# Variants of a minibinder against a stress-response A/B barrel protein

The target is a bacterial stress-response A/B barrel domain-containing protein.

Target sequence: MKHNIIVKWKDRETNKRIEQIKAIFNETLSIPGIHEVTYTFNCIDRPNRYDLMITIDMDEEALAAYDASDPHHEWKETFGDLIEKKAIFDYQ

Starting binder sequence: NNDDDVPDEPGGFTRSEVQNFAQALARQVVARMDKNGISPDEMEARIRRGFALGAPDMNDFDRRQSGRVLEALIAKIRKMKQ

The predicted pose of the binder on its target:
Amino acid sequence: MKHNIIVKWKDRETNKRIEQIKAIFNETLSIPGIHEVTYTFNCIDRPNRYDLMITIDMDEEALAAYDASDPHHEWKETFGDLIEKKAIFDYQ
Amino acid sequence: NNDDDVPDEPGGFTRSEVQNFAQALARQVVARMDKNGISPDEMEARIRRGFALGAPDMNDFDRRQSGRVLEALIAKIRKMKQ
Repeated sequence: MKHNIIVKWKDRETNKRIEQIKAIFNETLSIPGIHEVTYTFNCIDRPNRYDLMITIDMDEEALAAYDASDPHHEWKETFGDLIEKKAIFDYQ
Repeated sequence: NNDDDVPDEPGGFTRSEVQNFAQALARQVVARMDKNGISPDEMEARIRRGFALGAPDMNDFDRRQSGRVLEALIAKIRKMKQ
């Protein structure tokens, strides 16, 4: 399953904190069933574009553990209020 | 006026935003379809199943916004694979 988090920041300068974001999501790799985390930046600086897409390759069964995990809570606490618009999109 | 820049509901995605999010996802999804030989019908089923798994954890607003992206994504995938 691919768990995609598509983010548009309130301030695009938040993308400069990508190493902090990577550190948070790298902690999720210790959760059984999480296999890979990848990061895709939007390379076009135009209005109405997303800023960052985070893709987590995981087993379906790992989603509950991820949702309850410390890194997921840290992500929401640290960056949640910085997000203007978010889409969550899962596909197999 | 460009109605594509007006959200359908307050604070929601505009039509342009829906299309841009769907395009980013469609590039990823079509690449996976080509790599693994997955048909548009099968990929749609996988996408709808994945969305259904996450839907109970979304509030109504987020579910509506993500649902608009979902439908736009499926339409783009089918157009790209015509």

All structures and binding changes described here are computed predictions, not measurements.

1. Is F13Y+D57N+L70F a gain-of-affinity combination? No, it reduces predicted affinity. The edits lie in a loop, helix 2 and helix 3 of the binder, respectively. Neither version can be placed reliably on the target, so contacts cannot explain the decline. The starting design remains the parent sequence, the best so far, on which the next trial builds.

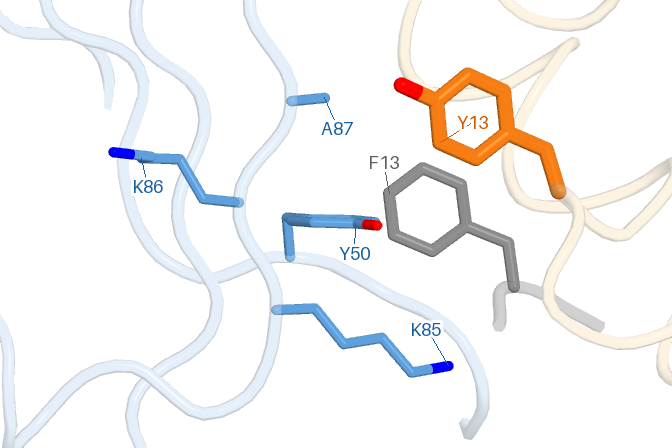
Binder edit F13Y (old side chain gray, new orange) with target Tyr50, Lys85, Lys86 and Ala87 in blue. Only one of the repeated predictions is pictured each time, with dashes for its possible hydrogen bonds; only those that persist from model to model count as bonds in the text.

2. Does D57Y leave binding unchanged? No, predicted binding goes up sharply. The binder now takes a well-defined position, with Tyr57 of helix 2 lying against target Leu63, Ala64 and Asp67. An aromatic ring probably covers this partly nonpolar helical patch better than a short aspartate, which the target's Asp67 might also repel. D57Y enters the parent sequence.

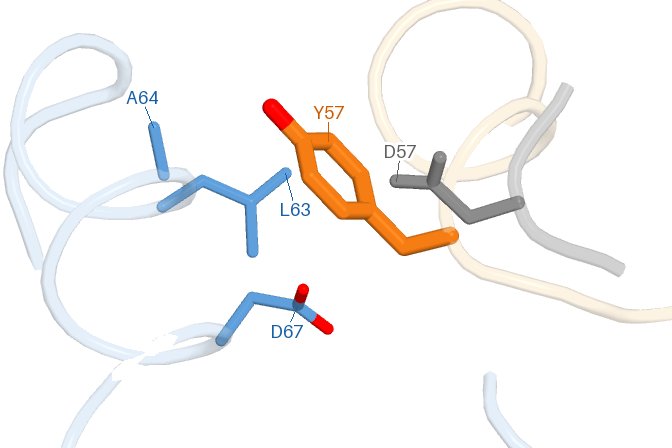
D57Y with target Leu63, Ala64 and Asp67.

3. Would you expect N20F+R46K+I47L to loosen this binder's hold on the target? Yes, the modelled hold loosens greatly, and no reliable placement remains. In the parent sequence, Asn20 of helix 1 meets target Asn48 and Arg49; on helix 2, Arg46 meets target Gln92 and Ile47 rests against target Phe89 and Tyr91. Leucine's different branching could fit those rings poorly, but any of the edits may be responsible. None is kept.

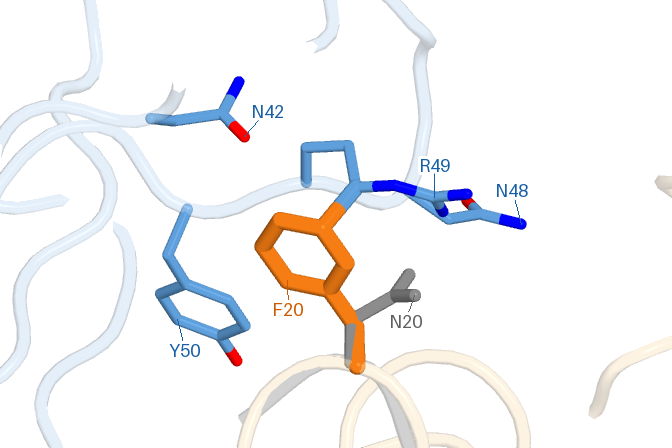
N20F with target Asn42, Asn48, Arg49 and Tyr50.

4. Is Q28V a gain-of-affinity substitution? No, it reduces predicted affinity. Gln28, on binder helix 1, hydrogen-bonds to target Thr55 and Tyr91 and leans against the latter. Valine only grazes target Met53 and Tyr91, apparently lacking the reach and polar tip that suit this spot. Gln28 stays.

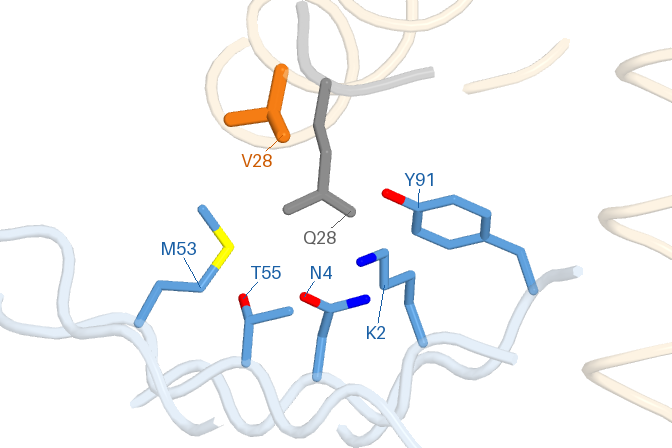
Q28V with target Met53, Thr55 and Tyr91.

5. Does R32S+R46Q+F51K leave binding unchanged? No, computed binding goes down. Binder Ser32 loses arginine's hydrogen bond to the backbone of target Gln92, although Gln46 still touches that residue. Binder Phe51 lies against target Phe89 and shares a backbone hydrogen bond with Asp90, whereas lysine merely brushes Asp90. Elsewhere, binder Gln28 loses its hydrogen bonds. These losses seem to outweigh a new salt bridge from binder Arg49 to target Glu60, and the edits are dropped.

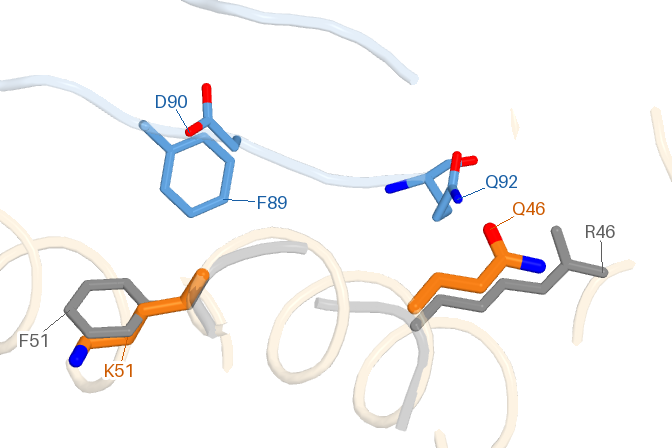
R46Q+F51K with target Phe89, Asp90 and Gln92.

6. Would you expect F21N+R49H+Y57R to loosen the binder's hold? Yes, it is predicted to loosen considerably. Binder Phe21 touches target Ile6, Tyr50 and Ala87, but asparagine reaches only Ile6. Binder His49 lacks arginine's hydrogen bond to target Gln92. Binder Arg57 gains a salt bridge to target Asp67 while letting go of Ala64. Reduced nonpolar packing is a plausible cause, though the edits cannot be separated. The parent sequence stands.

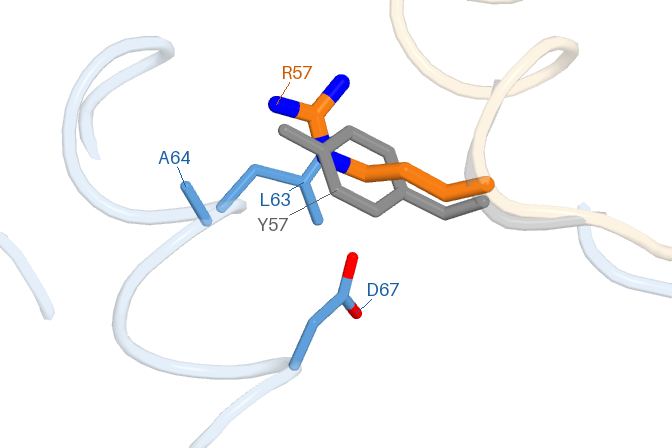
Y57R with target Leu63, Ala64 and Asp67.

7. Is N20D+R32Y a gain-of-affinity pair? No, predicted affinity is about the same. Binder Asp20 stays against target Asn48 and Arg49, while position 32 trades its hydrogen bond with target Gln92 for packing against Tyr91. Binder Val29 gains contact with target Phe89, but binder Asp5 and Gln28 lose hydrogen bonds to target Asn48 and Tyr91, respectively. Gains and losses may cancel. Neither edit is kept.

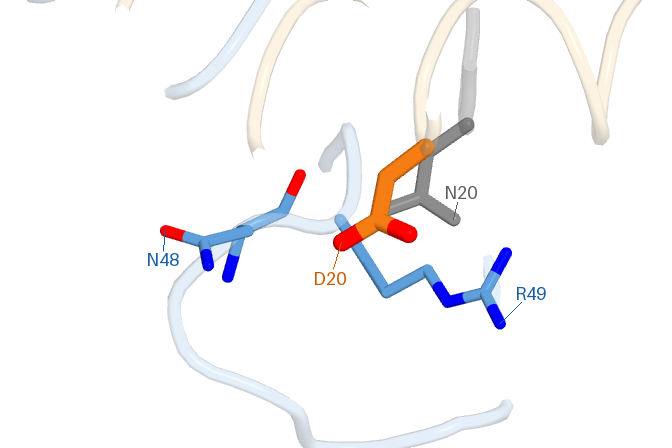
N20D with target Asn48 and Arg49.

8. Does N20Q leave binding unchanged? Yes, modelled binding is essentially unchanged. The longer amide keeps contact with target Arg49 but leaves Asn48, suggesting that this position need not touch both loop residues. The binder retains Asn20.

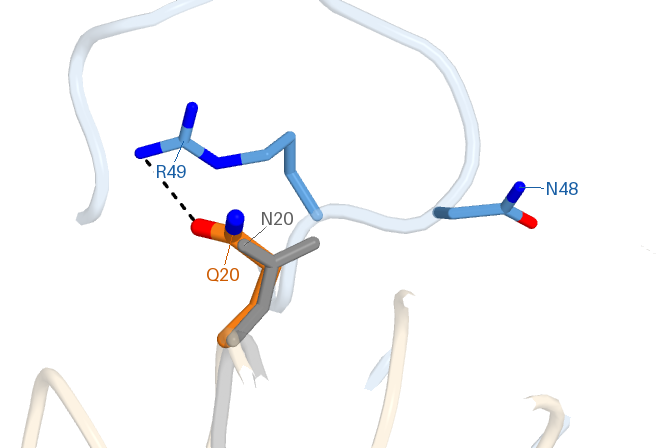
N20Q with target Asn48 and Arg49.

9. Would you expect S16L+L53R to loosen the hold? Yes, the predicted hold is far weaker. Binder Leu16, on helix 1, touches target Asn48 as serine does, and Arg53, on helix 2, stays against target Glu60 and adds a salt bridge. Elsewhere, binder Asp5 loses its hydrogen bond to target Asn48, and binder Gln28 its packing against target Tyr91. These shifts hardly explain so large a fall. Both edits are discarded.

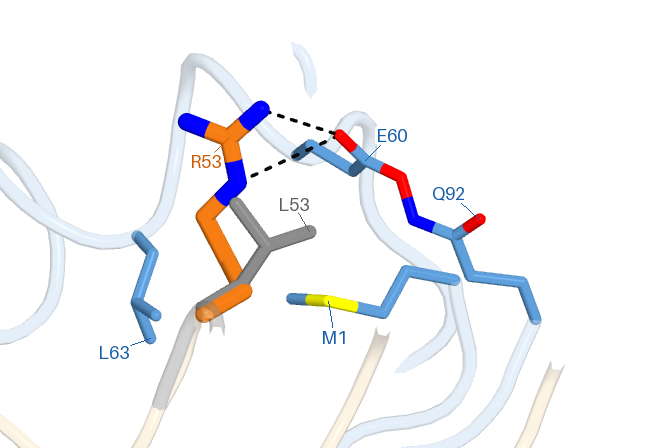
L53R with target Met1, Glu60, Leu63 and Gln92.

10. Is S16D a gain-of-affinity substitution? No, computed affinity holds roughly level. Aspartate sits against target Asn48 just as serine does, so either small polar side chain appears acceptable beside this loop. The parent sequence keeps Ser16.

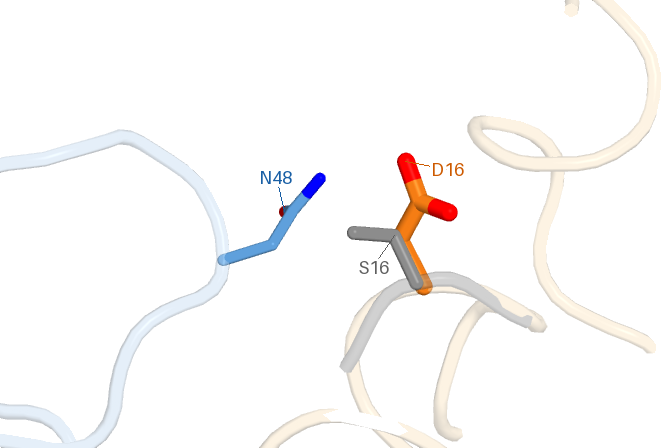
S16D with target Asn48.

11. Does D62P leave binding unchanged? No, predicted binding goes down. Asp62, on binder helix 3, forms a salt bridge with target Lys86, whereas proline makes no lasting contact. Binder Arg27 also comes close to the like-charged target Arg49. The lost charge pairing is a likely cause, and proline, lacking a backbone NH, may disturb the helix too. Asp62 stays.

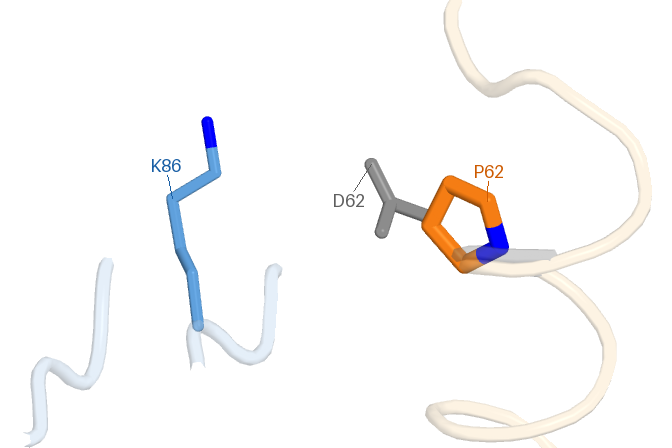
D62P with target Lys86.

12. Would you expect N20S+F21I to loosen the binder's hold? No, it tightens the modelled hold. Binder Ser20 keeps only target Arg49, and Ile21 keeps target Ile6 and Tyr50 while releasing Ala87. The smaller side chains may let helix 1 settle differently: binder Leu25 shifts from target Asn4 to Met53, and binder Glu17 meets target Arg49 and escapes the like charge of target Glu84. Neither edit can be credited alone, and both join the parent sequence.

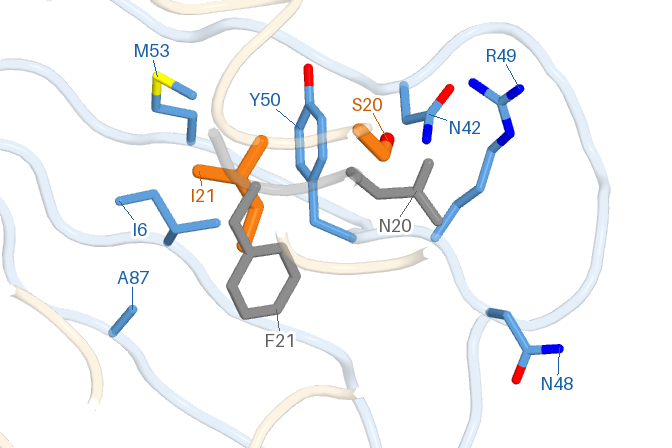
N20S+F21I with target Ile6, Asn48, Arg49, Tyr50 and Ala87.

13. Is F13Y+V29M+F51W a gain-of-affinity combination? No, predicted affinity drops steeply. Binder Tyr13 still lies along target Lys85, Lys86 and Ala87, and adds hydrogen bonds to the target backbone at Ile6 and Lys85. Binder Met29 keeps target Tyr91, and Trp51 keeps target Phe89 and Asp90. The contacts do not explain the loss, though the larger side chains might strain the fit. None is carried forward.

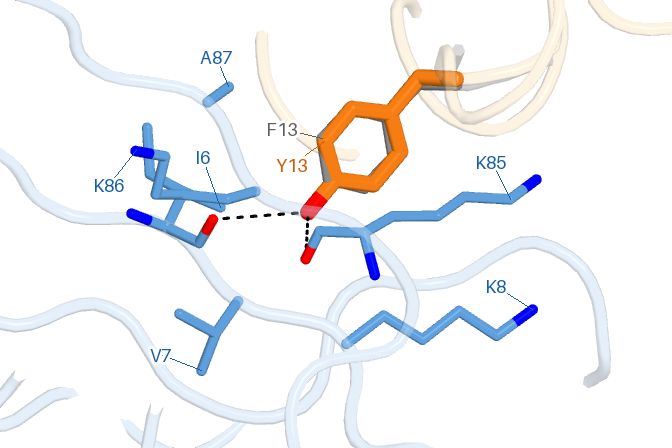
F13Y with target Ile6, Lys85, Lys86 and Ala87.

14. Does D5I+I47H+D62S leave binding unchanged? No, computed binding falls greatly, and the binder's position becomes uncertain. In the parent sequence, Asp5 hydrogen-bonds to target Asn48, Ile47 rests on target Phe89 and Tyr91, and Asp62 pairs with target Lys86. Each replacement seems less suited to its role. Trial 3 also alters Ile47 and unseats the binder, which implicates that position without proving it. The parent sequence stands.

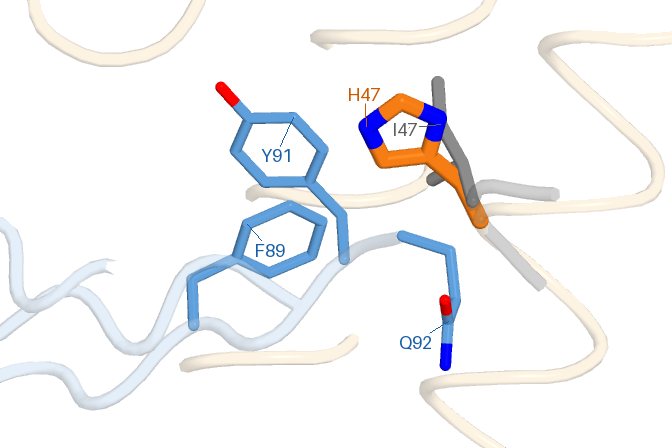
I47H, overlaid on the parent sequence's pose, with target Phe89, Tyr91 and Gln92.

15. Would you expect S20N+G54S+L73T to loosen the hold? No, it is predicted to tighten. Restored beside Ile21, binder Asn20 now hydrogen-bonds to target Asn42 and the Tyr50 backbone while touching Arg49 and Tyr50. On binder helix 2, Ser54 hydrogen-bonds to target Asp90, which glycine only skims, although binder Phe51 loses its backbone bond there. Thr73, on binder helix 3, preserves contact with target Phe89. The new hydrogen bonds plausibly drive the gain, but no edit is isolated. All three are carried forward.

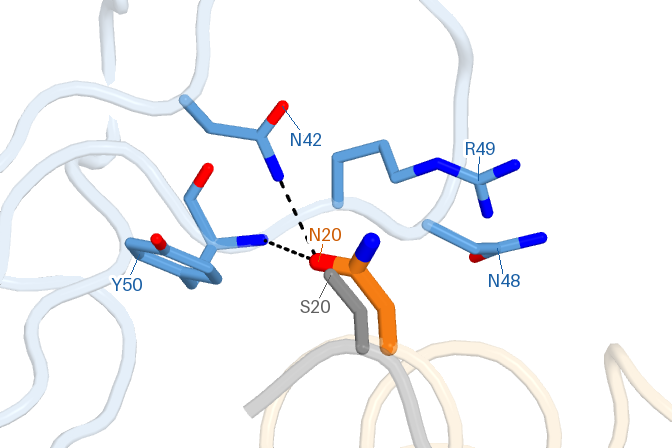
S20N with target Asn42, Asn48, Arg49 and Tyr50.

16. Is G12Q+V29M+L53M a gain-of-affinity combination? No, predicted affinity is about the same. Binder Gln12 loses glycine's backbone hydrogen bond to target Lys85, while Met29 keeps target Phe89 and Tyr91, and binder Met53 keeps target Glu60. New contacts, such as binder Met43 against target Tyr91, may offset hydrogen bonds lost by binder Asn20 and Gln28. The edits are not adopted.

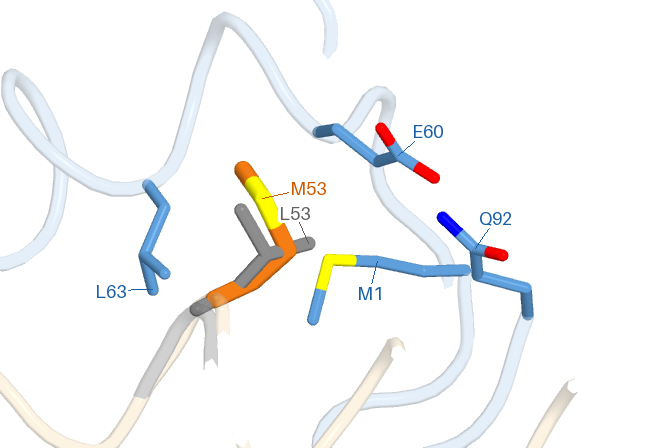
L53M with target Met1, Glu60, Leu63 and Gln92.

The best design comes from trial 15 and differs from the start by F21I+G54S+D57Y+L73T. Its predicted binding is far stronger, and its interface is modelled with confidence.

Final binder sequence: NNDDDVPDEPGGFTRSEVQNIAQALARQVVARMDKNGISPDEMEARIRRGFALSAPYMNDFDRRQSGRVLEATIAKIRKMKQ

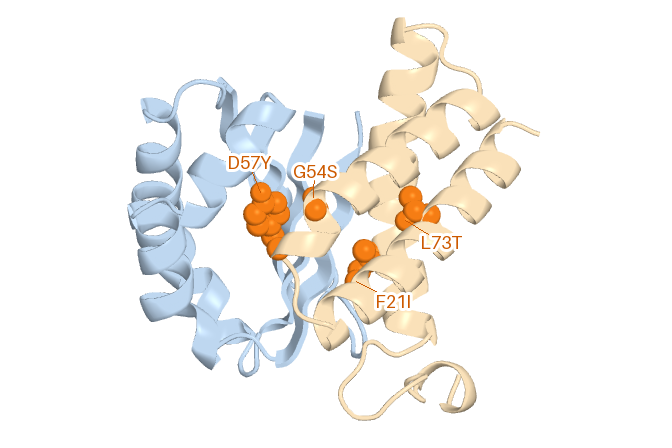
The final complex, with the target pale blue, the binder pale orange and side chains that differ from the start as orange spheres.

What does this target want from a binder? The predictions favor tyrosine at binder position 57, against target Leu63, Ala64 and Asp67, the only gain traced to a single edit. They also favor nonpolar cover for the target's strands: binder Ile21 and Leu25 on target Ile6, binder Val29 and Ile47 on target Phe89 and Tyr91, and binder Phe13 along target Lys85 to Ala87.

Around that core, they favor matched polar side chains: a long amide at binder position 28 for target Tyr91, an acid at 62 for target Lys86 and, less certainly, asparagine at 20 for target Asn42 and serine at 54 for target Asp90. Binder positions 16 and 20 tolerate some polar alternatives.

The predictions argue against valine at 28 and proline at 62. Replacing binder Ile47 or Phe51 also looks risky, though that evidence comes only from combined edits. An extra salt bridge is no guarantee either, since the variants that gain one to target Glu60 or Asp67 are all predicted to bind more weakly.